# Substitutions in an antibody Fv against a Lactobacillaceae MerR family transcriptional regulator

Target, a MerR family transcriptional regulator: MNIQQVAAELLISPDTIRRWERLGMIPPIKRDNNGIRNLTKRDLQWLKFAKLLHAMNISSDFQIEYVKLVMLGKYATLARQTFVEEKLAQLQADYQCLVKQIKQIEQLVENEELD

Starting Fv, numbered sequentially along each chain: VH: EVQLVESGGGLVQPGGSLRLSCAASGFTFSSFDYNWVRQAPGKGLEWVGEIDSFMLGYTTHYAESVKGRFTISRDDSKNSLYLQMNSLKTEDTAVYYCARDSYGAGSSEGYLEEPAPWGQGTTVTVSS VL: DIVMTQTPLSLSVTPGQPASISCKSSQSLLDSAGKNLLNWVLQKPGQSPQRLIYEASNRASGVPDRFSGSGSGTDFTLKISRVEAEDVGVYYCMQSYTFSTFGQGTKLEIK

Backbone model:
Amino acid sequence: MNIQQVAAELLISPDTIRRWERLGMIPPIKRDNNGIRNLTKRDLQWLKFAKLLHAMNISSDFQIEYVKLVMLGKYATLARQTFVEEKLAQLQADYQCLVKQIKQIEQLVENEELD
Amino acid sequence: EVQLVESGGGLVQPGGSLRLSCAASGFTFSSFDYNWVRQAPGKGLEWVGEIDSFMLGYTTHYAESVKGRFTISRDDSKNSLYLQMNSLKTEDTAVYYCARDSYGAGSSEGYLEEPAPWGQGTTVTVSS
Amino acid sequence: DIVMTQTPLSLSVTPGQPASISCKSSQSLLDSAGKNLLNWVLQKPGQSPQRLIYEASNRASGVPDRFSGSGSGTDFTLKISRVEAEDVGVYYCMQSYTFSTFGQGTKLEIK
């Protein structure tokens, strides 16, 4: 697949794909003999994952580090799992904190204590 | 036990519609991508399309021969995969298989060693 | 799109003899990690397809070691060191570089 085809499919710009590769948010994309990117289904899956994390407001730094761990292969499997589990725990804690803050605001509204 | 079972095949006239189902059991359905593959009588295998897991945004991809006429969907709460076939043509006559694939970005290559289950197939006949 | 071409399309083999099937792709299937994204699939008579080989040379779980895959880039080969009666069926190569594309199939029969 070429970069224009993948960009159209994912509704992102070709420059976004190039930037994400350059930043290390996806593994390197294979070039053909003319130096043109020839994307695999695996590359498409990495781009979909990047797009999902972006929509979830998860930082590029998380994904860059995750890609580094994947590229180390089987020797980093436990480190990769631990890294993801720590991020999940962080997101769960942030969610609980947000739920608590919403309840406090609701109570202020009900009691007309907003200033 | 790991199983995929297709259903919903039958006889339909050209221009008609059918909806195929694929029921999964024995594994975590929501964790995987799925493919539809078909085989016309006496012919080889032809890929129809794919649907990704929720981790990849449930995106779909189709062979050029079926784009705009077929729609793949899934319901993770029912462990089920679907193929909606519209504007059917005689060349769509085939046995239709569902197949589990590896899941998306960040997946380990460990799933590549496991048997990728295929269903037993359901027959679609498009004839006047 | 990627075109997969198999040869031969039909093969008749005496039991105990070797068999060899060639698969050529219209573009390289070698990815940036050094993996050849090529699979071999067998469909036995009256059965659903099953994967034999992944990444050109790795046997799937439960596949006998008389099956071996080789090749890289655009040229791939499936070999059966000693054909048995249970090996009859149609063999497909399938690229997984851009979704899936099957070769035409090679029908293996026993003489």

All structures and binding outcomes described here are computational predictions, not measurements.

(1) The first variant combines VH E109Y in CDR-H3 with VL Q27N in CDR-L1. In the starting Fv, VH Glu109 has no stable target contact and VL Gln27 only grazes target Asn38. Upon these substitutions, the complex is predicted to form less readily, and the starting Fv remains the parent sequence. The variant cannot be placed reliably on the target, and the sparse original contacts neither explain the loss nor assign it to either substitution.

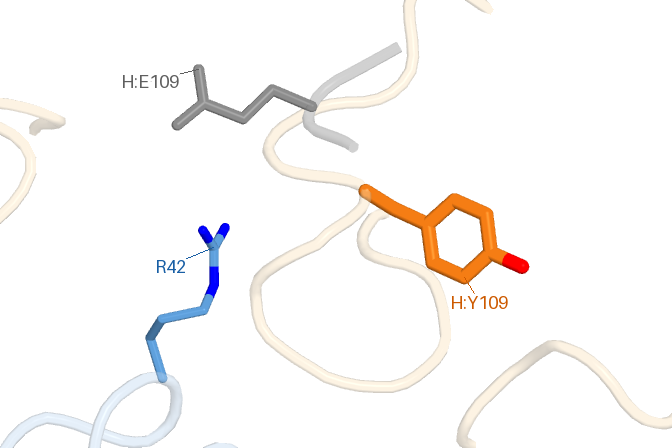
VH E109Y is overlaid on the parent pose near target Arg42, with the old side chain in gray, the new one in orange and the target in blue. In every panel, a dashed line is a polar contact in that particular model; the text follows the consensus of the predictions, so the two can differ.

(2) VH D52Y replaces a CDR-H2 aspartate that forms a salt bridge with target Lys48. The predicted classification is strongly affinity-reducing, and VH Asp52 is retained. No dependable binding geometry emerges. Tyrosine removes the negative charge facing the lysine and adds a bulky ring, either of which could account for the loss.

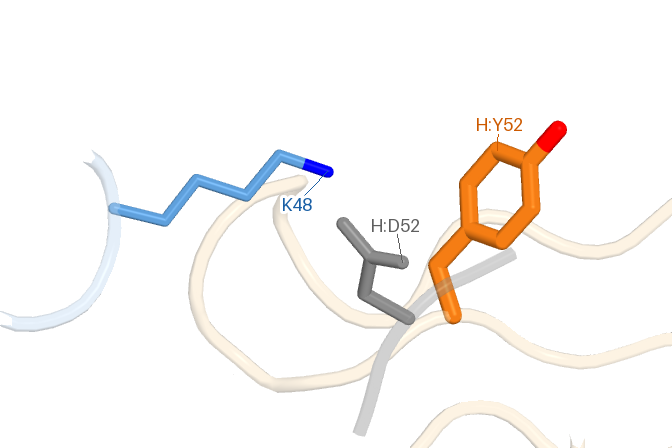
VH D52Y is shown with target Lys48.

(3) VH F54L alters a CDR-H2 phenylalanine in marginal contact with target Leu52. The change leaves predicted affinity essentially unaltered and is not carried forward. Leucine makes the same glancing contact, suggesting that the aromatic ring contributes little in this background.

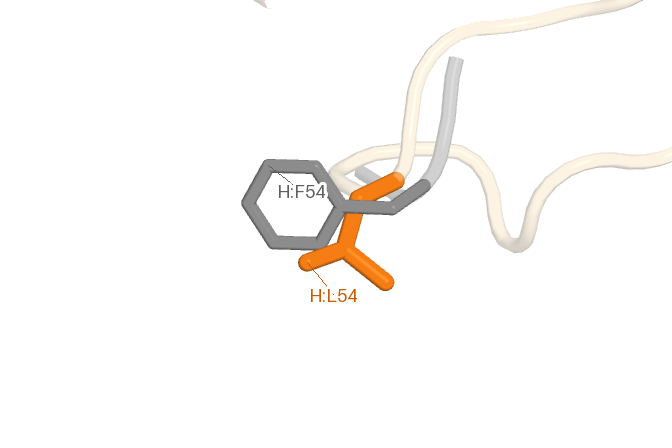
VH F54L is shown with no target residue near enough to draw.

(4) VH G104S adds a small polar side chain to a CDR-H3 glycine that brushes target Gln45. Upon this substitution, the complex is expected to form about as readily, and the parent sequence is unchanged. VH Ser104 only skims target Arg42, so it appears to be accommodated without finding a useful partner.

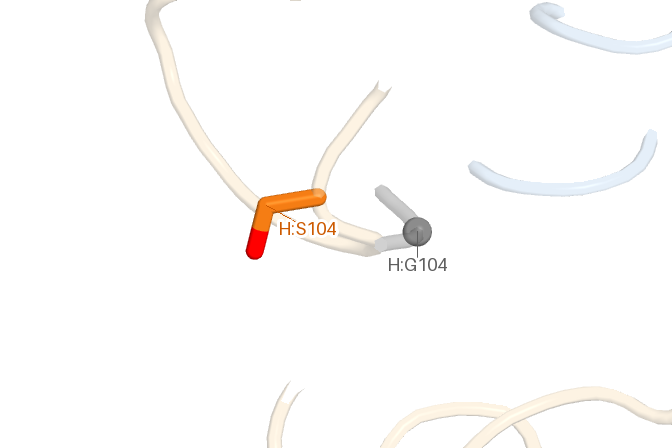
VH G104S is shown with the parent overlaid on the variant pose and no target residue within drawing range.

(5) VH G106F replaces a CDR-H3 glycine in faint contact with target Trp46 and Tyr66. The variant is classified as affinity-enhancing in the prediction and becomes the parent sequence. VH Phe106 rests against target Trp46, Phe49 and Tyr66. The ring probably buries part of this aromatic surface, which glycine, having no side chain, cannot cover.

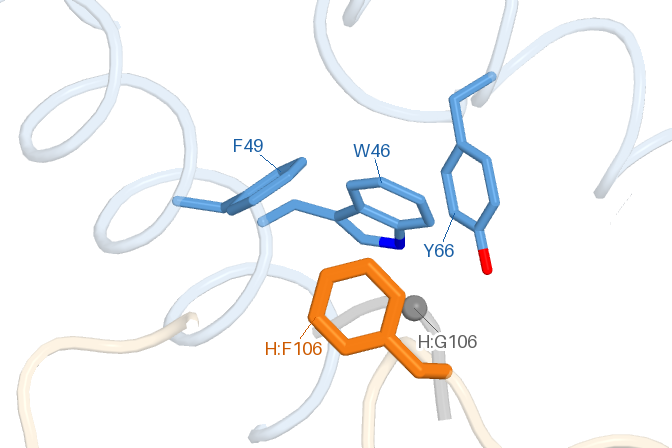
VH G106F is shown with target Trp46, Phe49 and Tyr66.

(6) VL Y97Q alters a CDR-L3 tyrosine that lies against target Asn38 and Thr40, hydrogen-bonds to the Asn38 backbone, and shares a backbone-to-backbone hydrogen bond with target Lys41. The change greatly decreases predicted affinity and is discarded. The variant has no well-defined bound arrangement. Glutamine can form hydrogen bonds, but probably lacks the reach and flat surface with which tyrosine fits this target loop.

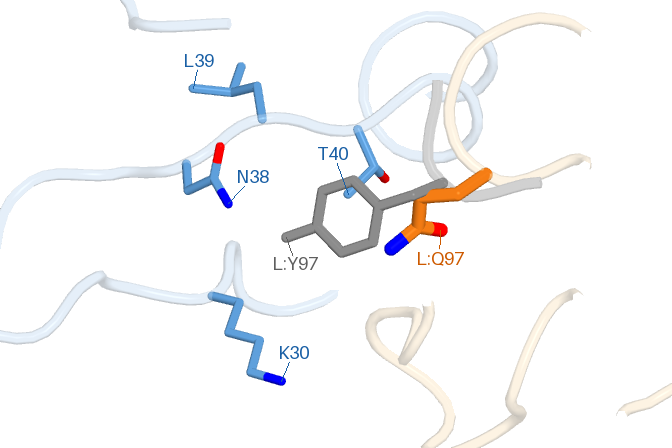
VL Y97Q is shown with target Lys30, Asn38, Leu39 and Thr40.

(7) VH G110E introduces a negative charge at a CDR-H3 position with no persistent target contact. Upon this substitution, the complex is predicted to form more readily, and the variant becomes the parent sequence. VH Glu110 also lacks a persistent contact at this stage, and VL Phe99 loses its packing against target Leu44, so the contacts do not explain the gain. Replacing a flexible glycine may restrict the loop to more suitable conformations.

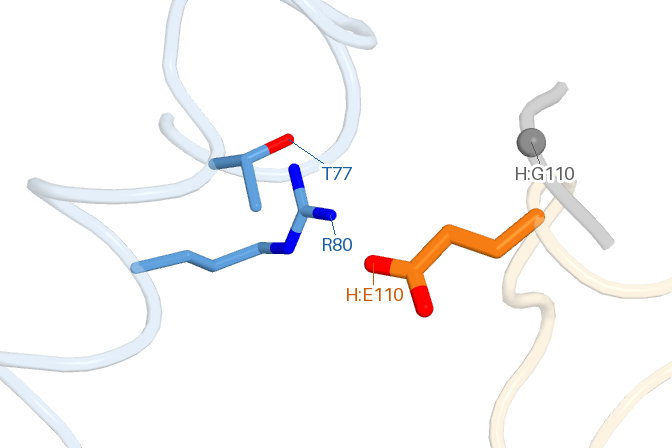
VH G110E is shown with target Thr77 and Arg80.

(8) VH S107Y enlarges a CDR-H3 serine that lightly touches target Arg42. The change increases computed affinity and is carried forward. VH Tyr107 makes no stable contact itself, but nearby VH Ala105 now packs against target Arg42. The benefit may therefore be indirect, arising from a shift in how the loop sits.

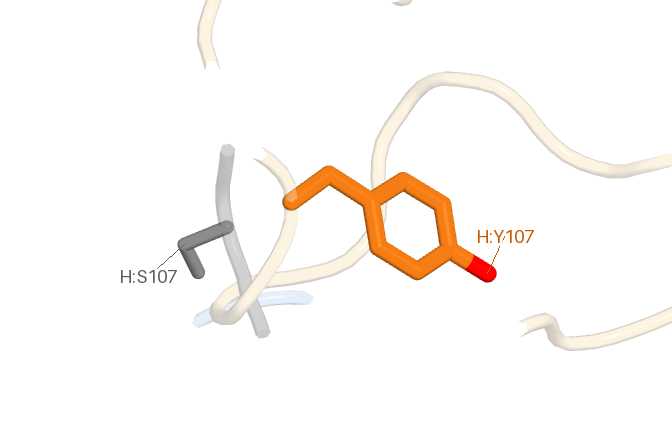
VH S107Y is shown with the parent overlaid on the variant pose and no target residue close enough to include.

(9) VH T59R is combined with VH E109Y. In the parent sequence, Thr59 of CDR-H2 hydrogen-bonds to target Lys48, while Glu109 of CDR-H3 grazes target Gly73 and Lys74. The pair is predicted to be strongly affinity-reducing and is not kept. No reliable complex is obtained. Arginine may be repelled by target Lys48, but VH E109Y also occurs in the unfavorable variant 1, and the two effects cannot be separated.

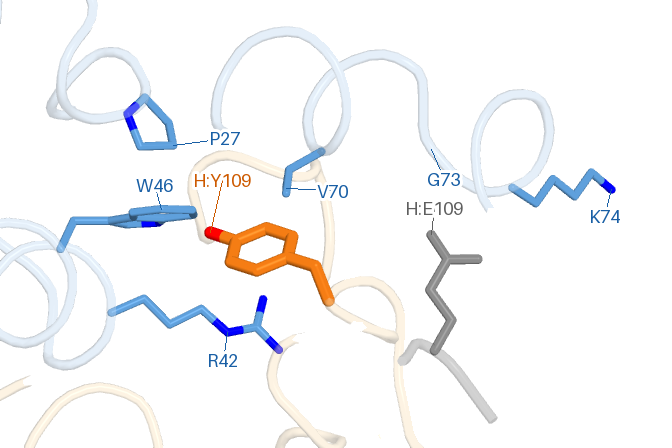
VH E109Y is overlaid on the parent pose among target residues including Arg42, Trp46, Gly73 and Lys74.

(10) VH Y107L in CDR-H3 is paired with VL S96T in CDR-L3; neither original residue contacts the target consistently. Upon these substitutions, the modelled complex forms more readily, and both enter the parent sequence. VH Leu107 packs against target Gln45, Trp46 and Phe49 and makes a backbone hydrogen bond to target Arg42, whereas VL Thr96 only brushes target Lys41. Elsewhere, VH Phe54 and Met55 gain packing against target Leu52, as does VH Tyr103 against target Arg42. VH Glu50 loses packing against target Lys41, and VH Ala105 loses contacts with target Arg42 and Gln45. Leucine plausibly fits the helix surface better than the larger tyrosine, although this variant does not isolate its contribution.

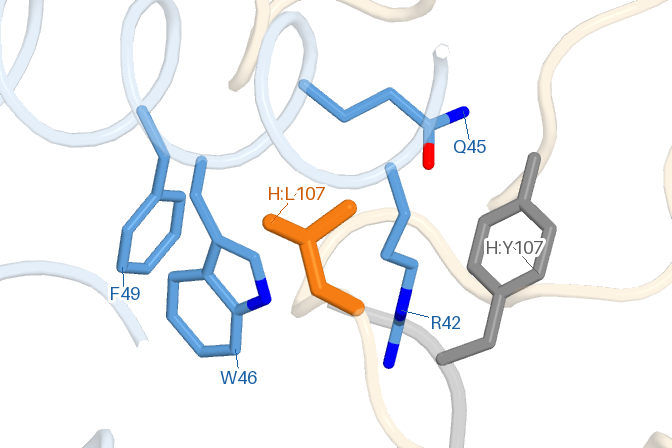
VH Y107L is shown with target Arg42, Gln45, Trp46 and Phe49, with the parent overlaid on the variant pose.

(11) VH L107A is combined with VL T98N. VH Leu107 contacts target Arg42, Gln45, Trp46 and Phe49, while VL Thr98 in CDR-L3 just reaches target Met1 and Lys41. Together the changes sharply decrease predicted affinity, and neither is retained. VH Ala107 merely grazes target Arg42, and packing is lost between VH Phe54 and target Leu52 and between VH Ser108 and target Arg80. New packing of VL Asn98 against target Met1 and VH Glu50 against target Lys41 does not compensate. Alanine is probably too short to cover the aromatic surface, though the VL substitution may share responsibility.

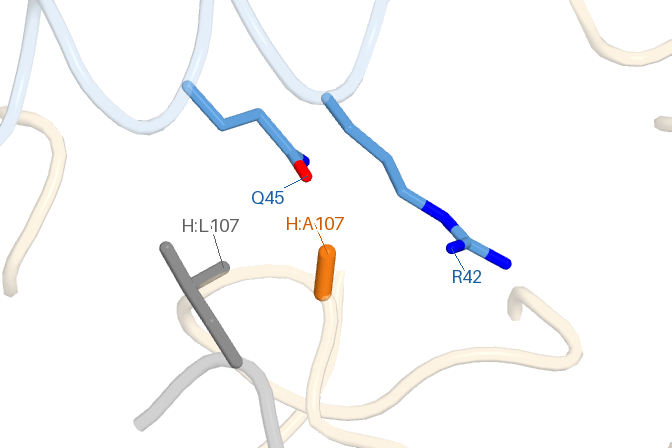
VH L107A is shown with target Arg42 and Gln45, with the parent overlaid on the variant pose.

(12) VH L56D replaces a CDR-H2 leucine nestled against target Gln45, Lys48 and Phe49. The computed classification is strongly affinity-reducing, so the leucine stays. VH Asp56 keeps only the packing against target Lys48. VH Phe54, Leu107 and Ser108 lose packing against target Leu52, Phe49 and Arg80, respectively, while VH Phe106 gains it against target Tyr66 and VL Ser32 against target Ile29. Despite the nearby lysine, the site appears to favor nonpolar bulk, probably because a carboxylate is costly to bury beside an aromatic ring.

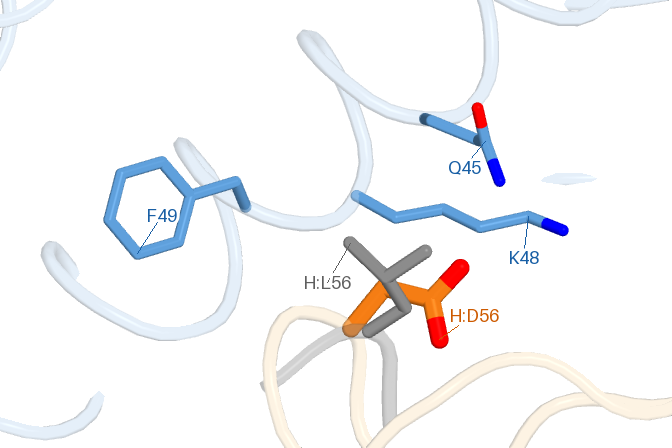
VH L56D is shown with target Gln45, Lys48 and Phe49.

(13) VH L107P replaces the leucine that covers target Gln45, Trp46 and Phe49 and hydrogen-bonds through its backbone to target Arg42. Upon this substitution, the complex is predicted to form less readily, and the parent sequence stands. VH Pro107 still packs against both aromatic residues but loses the other interactions. Also lost are the packing of VH Phe54 against target Leu52 and the hydrogen bonds from VH His61 to target Lys48 and from the VH Phe106 backbone to target Tyr66. Proline likely preserves some hydrophobic contact while constraining the backbone unfavorably.

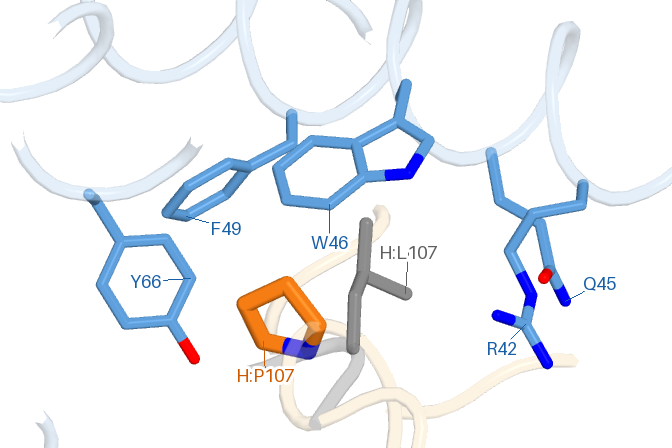
VH L107P is shown with target Arg42, Gln45, Trp46, Phe49 and Tyr66.

(14) VL L30Y is paired with VL Y97N. VL Leu30 in CDR-L1 grazes target Lys30, and VL Tyr97 engages target Asn38, Thr40 and Lys41. The changes greatly decrease expected affinity and are set aside. VL Tyr30 packs against target Lys30, while VL Asn97 keeps the contacts with target Thr40 and Lys41 but loses those with Asn38. VL Phe99 regains target Leu44, but VL Ser32 and Leu37 lose packing against target Pro28 and Thr40, respectively, and VH His61 loses its hydrogen bond to target Lys48. Given variant 6, removal of VL Tyr97 is the likelier cause, although VL L30Y is not tested alone.

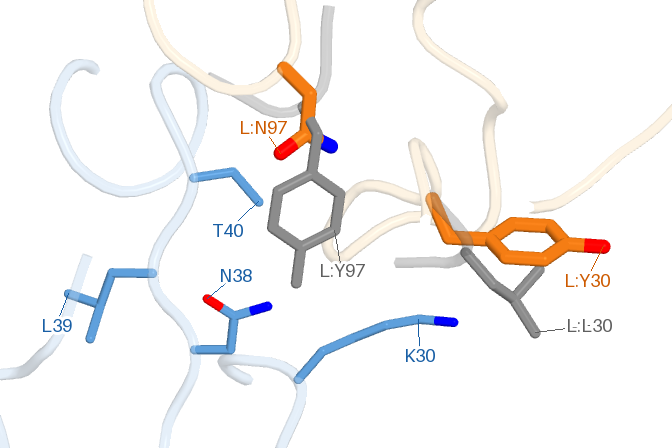
VL Y97N and L30Y are shown with target Lys30, Asn38, Leu39 and Thr40.

(15) VH E109R reverses the charge of a CDR-H3 glutamate that, in the current parent sequence, forms a salt bridge with target Arg42. The variant is predicted to be affinity-reducing and is not adopted. VH Arg109 has no lasting target contact. A salt bridge between VH Glu110 and target Arg80 also disappears, as does packing of VH Phe54 against target Leu52 and VH Phe106 against target Val84. VH Leu107 gains packing against target Arg42, and VL Thr98 against target Met1. A positive charge near the target's arginines probably disturbs the loop as a whole.

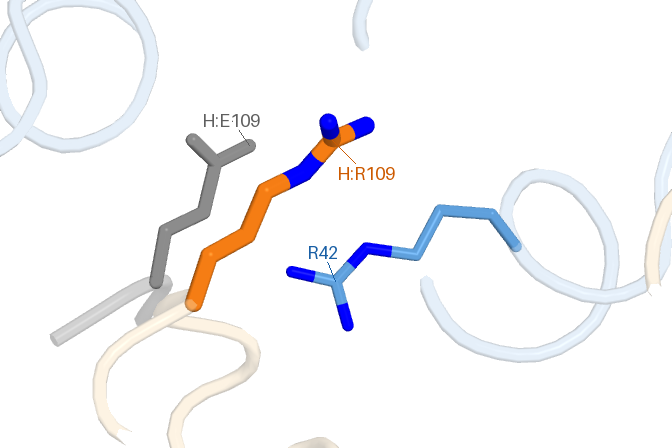
VH E109R is shown with target Arg42.

The best design overall is variant 10, which differs from the start by VH G106F, S107L and G110E and VL S96T. It is predicted to bind far better than the starting Fv, and its interface is modelled with confidence.

Final Fv: VH: EVQLVESGGGLVQPGGSLRLSCAASGFTFSSFDYNWVRQAPGKGLEWVGEIDSFMLGYTTHYAESVKGRFTISRDDSKNSLYLQMNSLKTEDTAVYYCARDSYGAFLSEEYLEEPAPWGQGTTVTVSS VL: DIVMTQTPLSLSVTPGQPASISCKSSQSLLDSAGKNLLNWVLQKPGQSPQRLIYEASNRASGVPDRFSGSGSGTDFTLKISRVEAEDVGVYYCMQTYTFSTFGQGTKLEIK

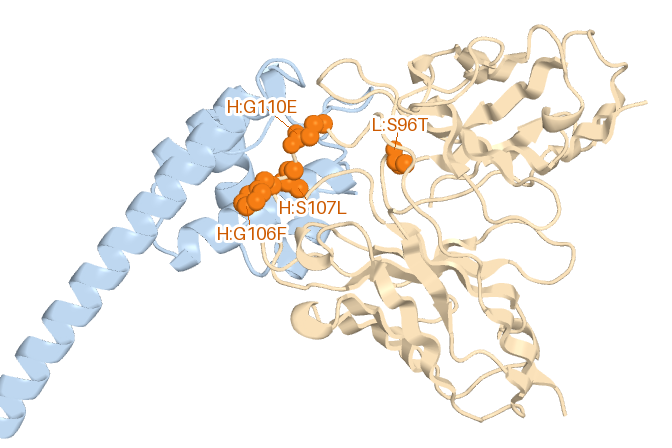
The final complex is shown with the target in pale blue, the Fv in pale orange and the side chains that differ from the start as orange spheres.

The predictions favor substantial hydrophobic side chains on the target's helical surface around Trp46, Phe49 and Leu52. VH Leu56, Phe106 and Leu107 supply these, supported by VH Met55 and Phe54. At the target loop spanning Asn38 to Thr40, the favored residue is VL Tyr97, which combines ring packing with hydrogen bonding.

Around these contacts, the predictions favor acidic side chains facing the target's basic ones: VH Glu50, Asp52, Glu109, Glu110 and Glu113 pair with target Lys41, Lys48, Arg42, Arg80 and Lys74, respectively, although VH positions 50 and 113 are not varied. Polar VH Asp33 hydrogen-bonds to target Gln45, and VH Thr59 and His61 to target Lys48. Single substitutions argue against tyrosine at VH 52, aspartate at VH 56, proline at VH 107, arginine at VH 109 and glutamine at VL 97. Paired substitutions suggest, less certainly, also avoiding arginine at VH 59, alanine at VH 107, tyrosine at VH 109 and asparagine at VL 97.